Researcher: The target is a RelE/ParE family toxin of a type II toxin-antitoxin system from Myxococcota, with this sequence: MFLPAHPEALFELNQAVAWHEHERPGYGALLFAEVERKVAQAARLPRSGAPLPGFEAHHDVRKYVVRRFRYLVITALVDERLRVIAVAHTSREPGYWRDRLI

The starting design is an 84-residue minibinder: SEEEKKEHKRMTNFYKNALMALGMVENEKEKEEFKKKLEEKAKGNKKLEKVAKAVKKAKDKVEILEILVEAAIKDVDEYDKSQQ

The two are predicted to dock like this:
């Protein structure tokens, strides 16, 4: 992973990859690679993601759309370090990962 | 068709194995070995040979990832559309 990730974000990624790979062989690997591509983008260009409103400015919370799959990669500054805080399926309650900022 | 499903499986396996191998690349020597191996595995398939040529020109691991993901997405999109 091109950025440090919250343990819950890694869990979400691993669960999503396993589910898609079971459903269609090769598609879980593609999901993982697409997530890695978004994380690499965030690492190189930290302000390239769409900012999310409703969070404190010092967290600089941003989202990246994972194409073809129904996931978002959420990044934020936590202790002034850029991290992946969620790999969120779009069906989940927006902002459910909020407590990971603390 | 049965032939399309077989080709789809070959393509998804190629990209899966390539992406797994890319994840293990840690230095310039391993990057060059990866490119060489990818070219060998692509032989005999015109689409994959084009991908391997593009990867050969890539300057770093991130660019290789971009090339592989773009090619893989294009392939699965074309296949999924053909199954409609």
């Amino acid at each position: 992973m091109f950025l440090p990730a919250h343990p819950e974000a890694l869990f979400e990624l691993n669960q999503a990859v396993a589910w898609h790979e079971h459903e269609r062989p090769g598609y879980g690997a593609l999901l993982f690679a697409e997530v890695e591509r978004k994380v690499a983008q965030a690492a190189r260009l930290p302000r390239s993601g769409a900012p999310l409103p409703g969070f404190e400015a010092h967290h600089d919370v941003r989202k990246y759309v994972v194409r073809r799959f129904r996931y978002l990669v959420i990044t934020a500054l936590v202790d002034e370090r850029l991290r992946v805080i969620a790999v969120a399926h779009t069906s989940r309650e927006p902002g459910y990962w909020r407590d990971r900022l603390i | 068709s049965e032939e399309e499903k077989k080709e789809h499986k070959r393509m998804t396996n190629f990209y899966k194995n390539a992406l797994m191998a890319l994840g293990m690349v840690e230095n310039e020597k391993e990057k060059e070995e990866f490119k060489k191996k990818l070219e060998e595995k692509a032989k005999g398939n015109k689409k994959l040979e084009k991908v391997a040529k593009a990867v050969k020109k890539a300057k770093d691991k991130v660019e290789i990832l971009e090339i592989l993901v773009e090619a893989a997405i294009k392939d699965v999109d074309e296949y999924d559309k053909s199954q409609q």

How does it sit?

Modeller: It binds through helices 1 and 4 in the model. All structures and binding effects here are computed predictions, not measurements.

On helix 1, H8 packs against and hydrogen-bonds to target Y27, K16 forms a salt bridge with target E21, and L19 rests on target A33. On helix 4, V62 and L65 touch target F2, while V69, I73 and V76 cover the target's surface from R37 to Y27. The binder's E66, E70, D77 and D80 pair with target arginines R37, R67, R68 and R24. Each mutant is compared with the working design, the best so far.

Researcher: Does V69N/V76I disrupt the binder's association with the target?

Modeller: Yes, predicted association is severely disrupted, and no reliable pose emerges. Both valines are on helix 4, V69 against target A33, E34 and R37, and V76 against target Y27 and L30. One becomes polar and the other larger, and their effects can't be separated here.

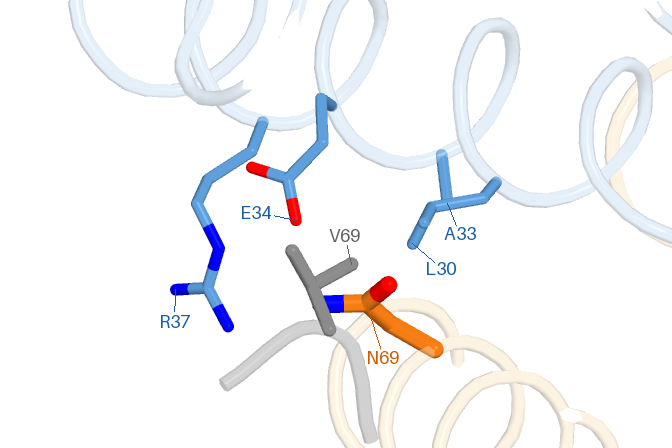
V69N near target L30, A33, E34 and R37, with the old side chain gray, the new one orange and target residues blue. These views use one predicted model apiece and draw its polar contacts as dashes; only those that persist from model to model count as bonds in the text.

Researcher: Could K16E/V76M boost affinity?

Modeller: No, it likely reduces binding greatly, leaving no trustworthy pose. Glutamate would put a negative charge where K16 pairs with target E21, and methionine is longer than the valine beside target Y27. Either could be responsible.

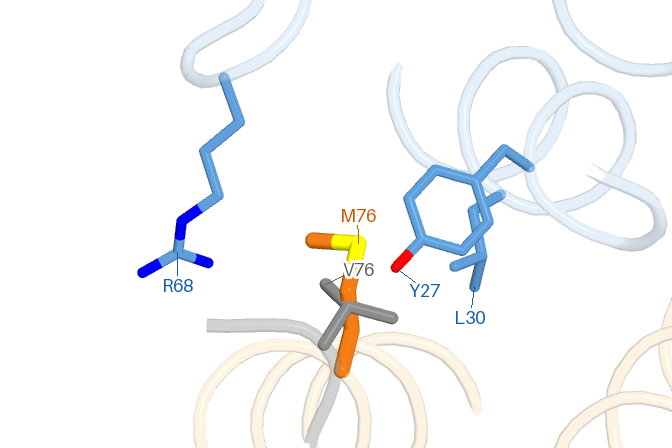
V76M beside target Y27, L30 and R68.

Researcher: Is binding lost with E66W/V76M?

Modeller: Yes, predicted binding declines steeply, again without a dependable pose. Tryptophan cannot replace the salt bridge from helix 4's E66 to target R37, though V76M may also contribute.

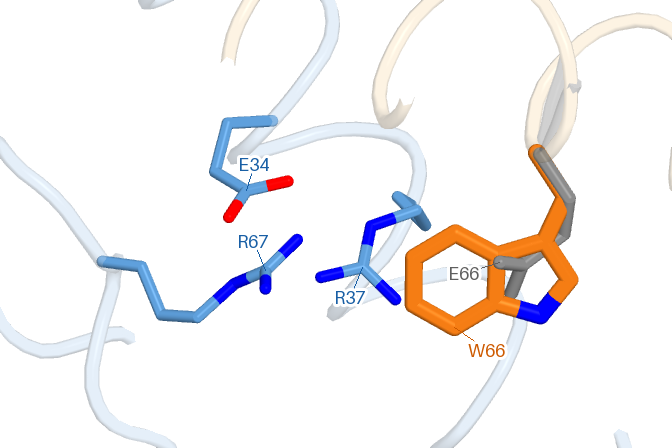
E66W laid onto the earlier design's pose, near target E34, R37 and R67.

Researcher: How does L19F/E70Q affect recognition of the target?

Modeller: Recognition suffers badly in the prediction. F19 keeps target A33 and adds F32, but neutral Q70 gives up the salt bridge to target R67 and only grazes R37. The binder shifts, losing K16's salt bridge and H8's packing on target Y27. An added aromatic contact doesn't guarantee a better interface.

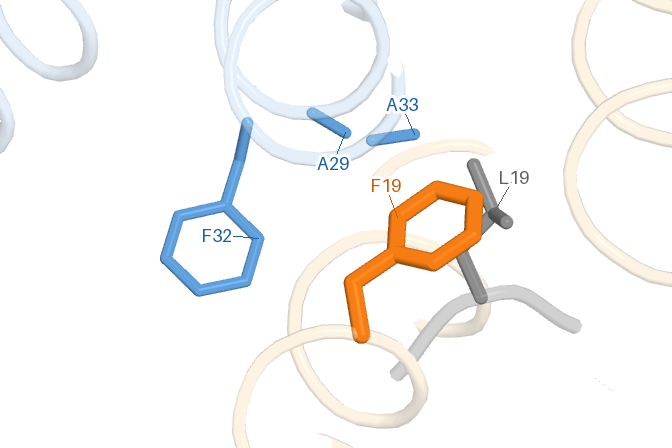
L19F beside target A29, F32 and A33.

Researcher: Does V76I alone do anything to binding?

Modeller: Yes, it is predicted to weaken it greatly. Isoleucine keeps target Y27 but loses L30, while H8's packing and D80's hydrogen bond to that tyrosine disappear. In this pose, one extra carbon seems enough to unsettle the neighbourhood.

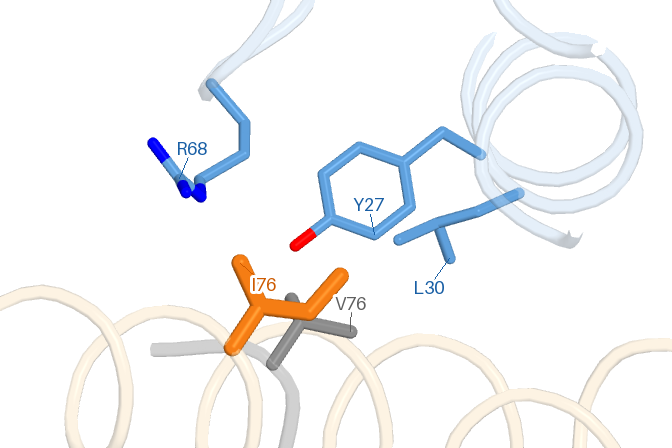
V76I beside target Y27, L30 and R68.

Researcher: Does V76T/D77E disrupt association?

Modeller: Yes, modelled association is disrupted. Threonine, shaped like valine, still touches target Y27 and L30, but the longer E77 only brushes target R68, where aspartate makes a salt bridge. The pose moves, bringing helix 1 onto target P25, G26 and F32 but breaking K16's salt bridge.

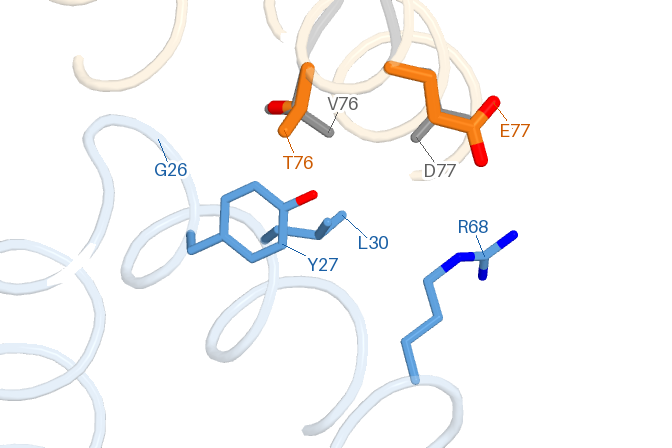
V76T/D77E near target G26, Y27, L30 and R68, with the old binder laid onto the new pose.

Researcher: Could V62T boost affinity?

Modeller: No, it likely reduces binding. V62 on helix 4 lies against target F2, and threonine makes no lasting contact. A hydroxyl probably suits that ring less well than the methyl it replaces. The starting design remains the working design.

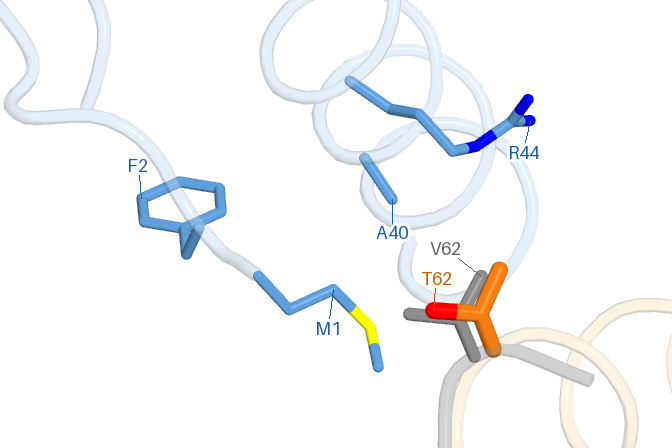
V62T near target M1, F2, A40 and R44.

Researcher: Is binding lost with K16Y/M20Q?

Modeller: No, there is a large predicted gain. Y16 trades lysine's salt bridge for packing on target V17, A29 and F32, a nonpolar patch that plausibly suits a ring. One turn along helix 1, Q20 reaches target F32, where methionine has no stable contact. The pose shifts too: H8 stops packing on target Y27 and hydrogen-bonds to the P25 backbone, and T12 settles on target G26. Credit goes to the pair, and this becomes the working design.

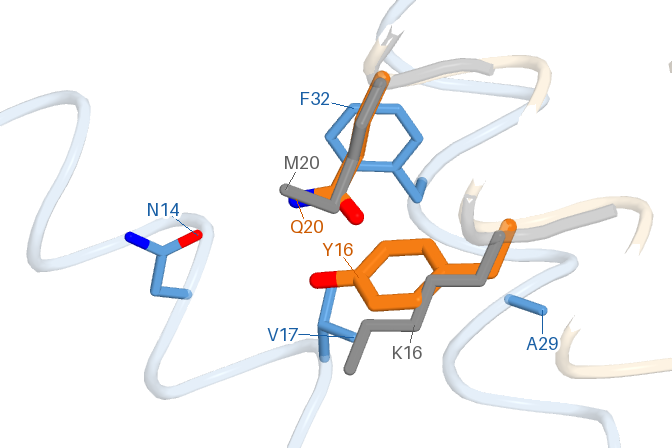
K16Y/M20Q near target N14, V17, A29 and F32, with the old binder laid onto the new pose.

Researcher: What does A72V/V76I do to recognition?

Modeller: Recognition is predicted to improve. A72 on helix 4 has no consistent contact, whereas valine reaches target A29 and L30. I76 keeps target G26 and Y27 and adds L30. This packing apparently outweighs losing I73's contact with target R68 and D80's hydrogen bond to target Y27. V76I hurts in the starting design, so the shifted pose or its new neighbour may make the difference. Both edits are carried forward.

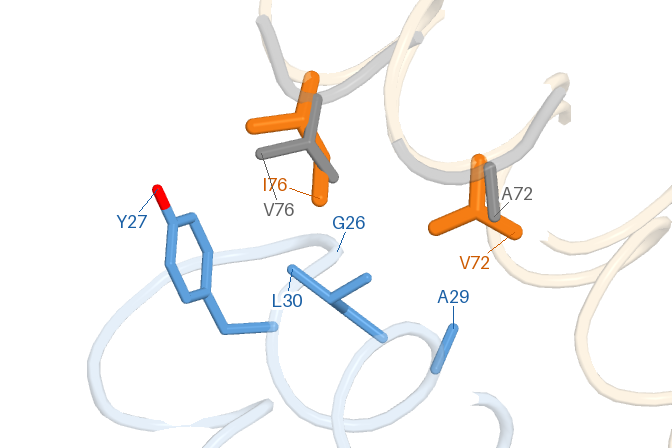
A72V/V76I beside target G26, Y27, A29 and L30.

Researcher: Does Y16W/E66D do anything to binding?

Modeller: Yes, it weakens predicted binding. W16 touches the same three target residues as tyrosine, and D66 keeps the salt bridge to target R37. However, binder L22 loses its contact with target F2, and V72 loses target A29. The larger ring or the shorter acid may disturb the fit.

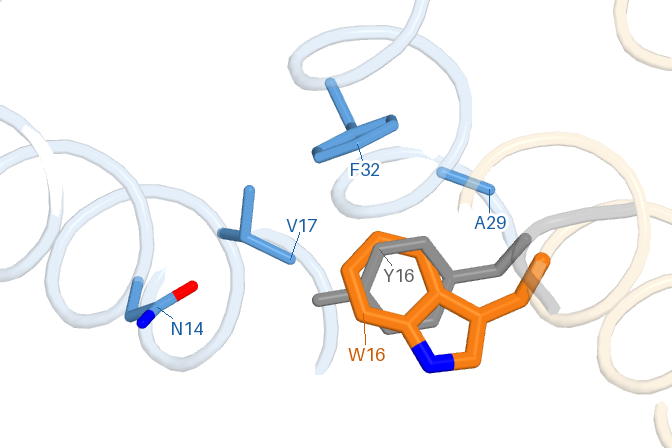
Y16W beside target N14, V17, A29 and F32.

Researcher: Does L65F/E66K disrupt association?

Modeller: Yes, severely, according to the prediction. F65 keeps leucine's contacts with target F2, E36 and R37, but K66 reverses the charge and loses the salt bridge to that arginine. Packing by binder L22, V69 and V72 also thins. Charge reversal is a plausible cause, though the ring's bulk could matter too.

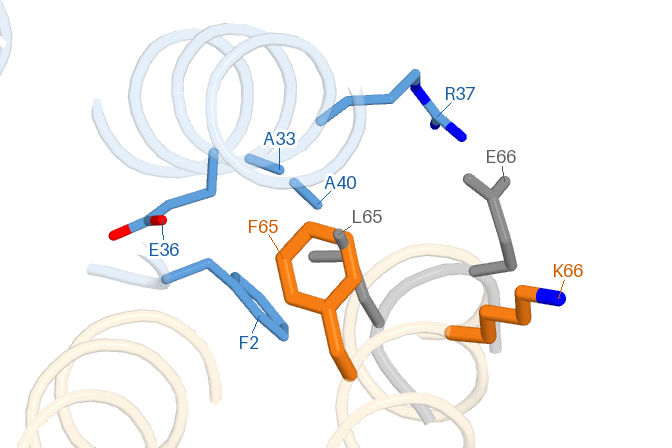
L65F/E66K near target F2, A33, E36, R37 and A40.

Researcher: Could E66S/V72S boost affinity?

Modeller: No, it likely reduces binding sharply, and no convincing pose is found. The serines remove both the acid facing target R37 and the nonpolar side chain covering target A29 and L30.

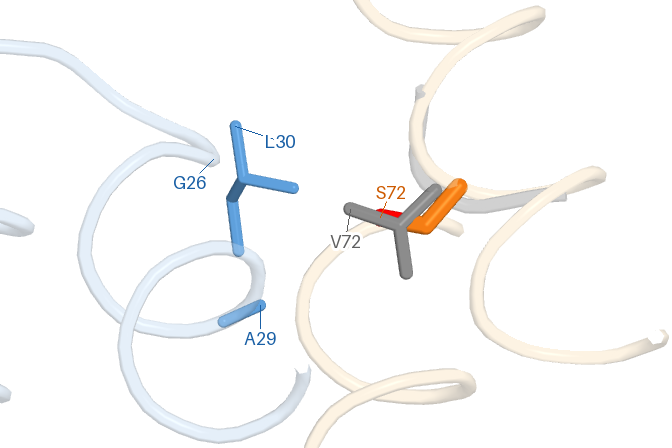
V72S laid onto the earlier design's pose, near target G26, A29 and L30.

Researcher: Is binding lost with I73D?

Modeller: No, it's expected to be preserved. This helix 4 position gives up packing on target L30 and brings a negative charge near target E34, but gains salt bridges to target R67 and R68. The changes seem to cancel, and the working design keeps isoleucine.

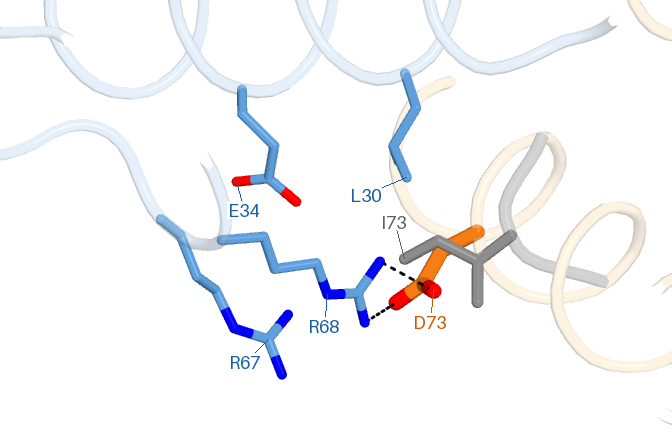
I73D among target L30, E34, R67 and R68.

Researcher: Can you help me understand how V69T affects recognition?

Modeller: Recognition improves in the model. Threonine packs on target A33 and R37 just as valine does, so the contacts don't explain the gain. Perhaps a hydroxyl suits the charged surroundings while the branched shape keeps the fit. T69 joins the working design.

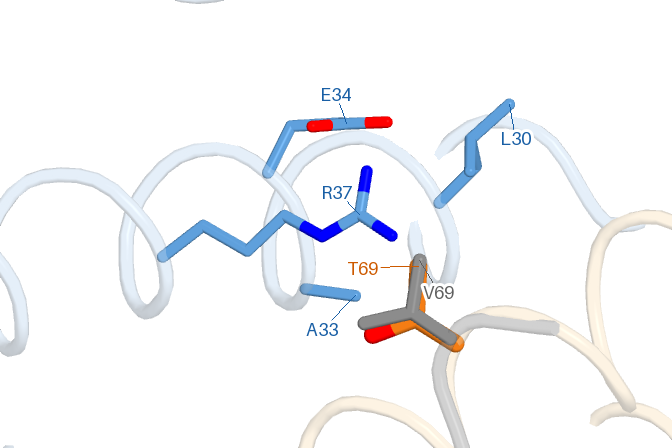
V69T beside target L30, A33, E34 and R37.

Researcher: Does L65R do anything to binding?

Modeller: Yes, predicted binding weakens greatly. Arginine still touches target E36 and R37, but loses F2 and sets a positive charge beside R37. Binder L22 also leaves target F2, and T69 leaves target R37. Repulsion and lost hydrophobic packing probably both count.

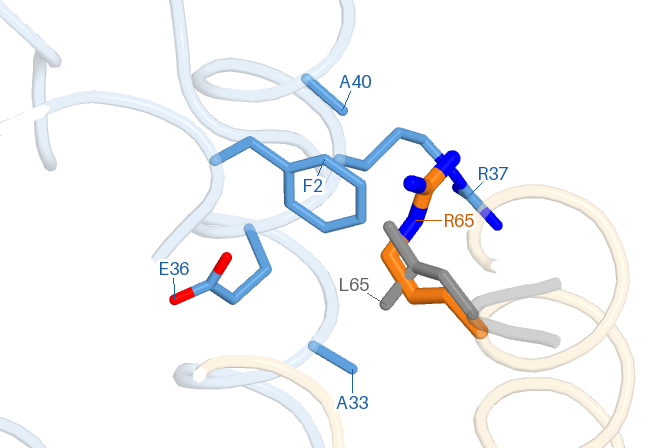
L65R near target F2, A33, E36, R37 and A40.

Researcher: Does V72W disrupt association?

Modeller: Yes, predicted association is badly disrupted, with no credible pose. Valine fits against target A29 and L30, and tryptophan's double ring is probably too big for that space.

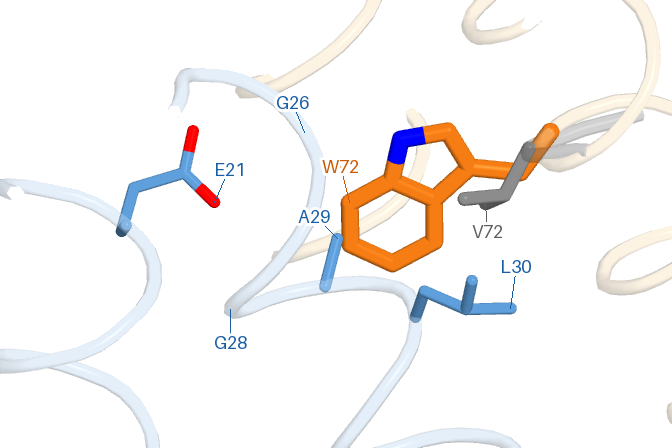
V72W laid onto the earlier design's pose, near target E21, G26, G28, A29 and L30.

Researcher: Could L22Y boost affinity?

Modeller: No, it likely reduces binding a great deal. Tyrosine on helix 1 still packs on target F2, and binder V62 and L65 even gain contacts, so the contacts leave the drop unexplained. A bulkier, more polar side chain may simply fit less well.

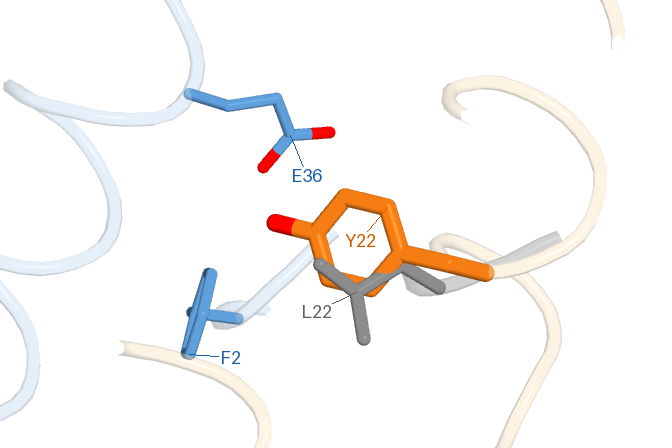
L22Y near target F2 and E36.

Researcher: Is binding lost with Q20Y?

Modeller: No, predicted binding is preserved. Tyrosine lies on target F32 as glutamine does, and binder E70 picks up a salt bridge to target R37, without a clear net benefit. The working design keeps Q20.

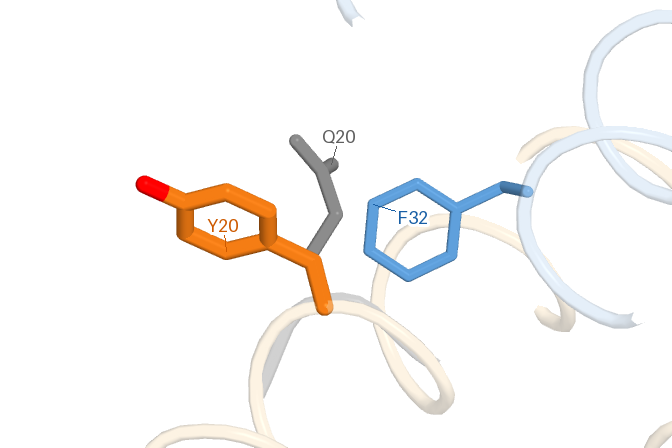
Q20Y beside target F32.

Researcher: How does Y16F/K61T affect recognition?

Modeller: Predicted recognition looks essentially the same. F16 covers target V17, A29 and F32, suggesting that the ring matters more than tyrosine's hydroxyl. T61 on helix 4 touches target F2, as lysine does. Neither edit is carried forward.

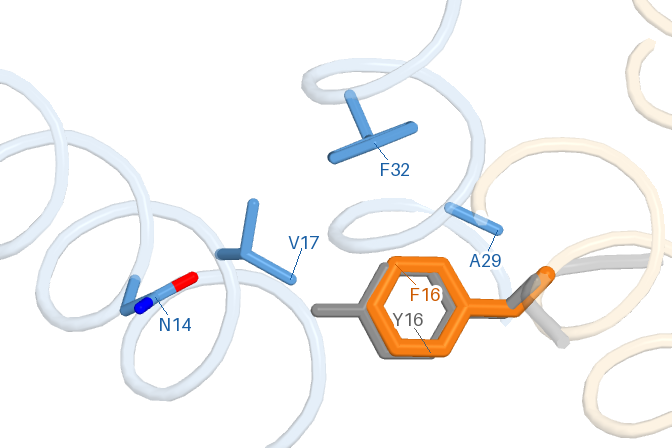
Y16F beside target N14, V17, A29 and F32.

Researcher: Which design is best overall?

Modeller: The one carrying K16Y/M20Q/V69T/A72V/V76I, which has a confidently modelled interface and is predicted to bind far better than the start: SEEEKKEHKRMTNFYYNALQALGMVENEKEKEEFKKKLEEKAKGNKKLEKVAKAVKKAKDKVEILEILTEAVIKDIDEYDKSQQ

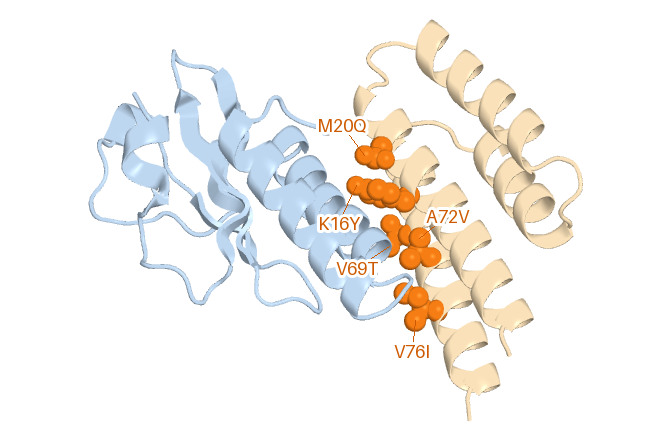
The final complex, with the target pale blue, the binder pale orange and side chains that differ from the start as orange spheres.

Researcher: What does this target want from a binder?

Modeller: The predictions favor close packing on the target's V17, A29, L30, F32 and A33. On helix 1, that means a single aromatic ring at 16, tyrosine or phenylalanine, with leucine at 19 and glutamine or tyrosine at 20. H8 and T12 meet the target's P25 and G26. On helix 4, they favor compact branched side chains: threonine at 69, valine at 72 and isoleucine at 76, the last only with the other edits in place.

Leucines at 22 and 65 cover target F2. Around the edge, the favored design keeps E66 facing target R37 and D80 facing target R24, while position 73 accepts either isoleucine for packing or aspartate for salt bridges.

The predictions argue against tryptophan at 72, tyrosine at 22, positive charge near target R37 and, in the starting pose, threonine at 62. Every mutant that changes E66 also fares worse, although each carries a second edit.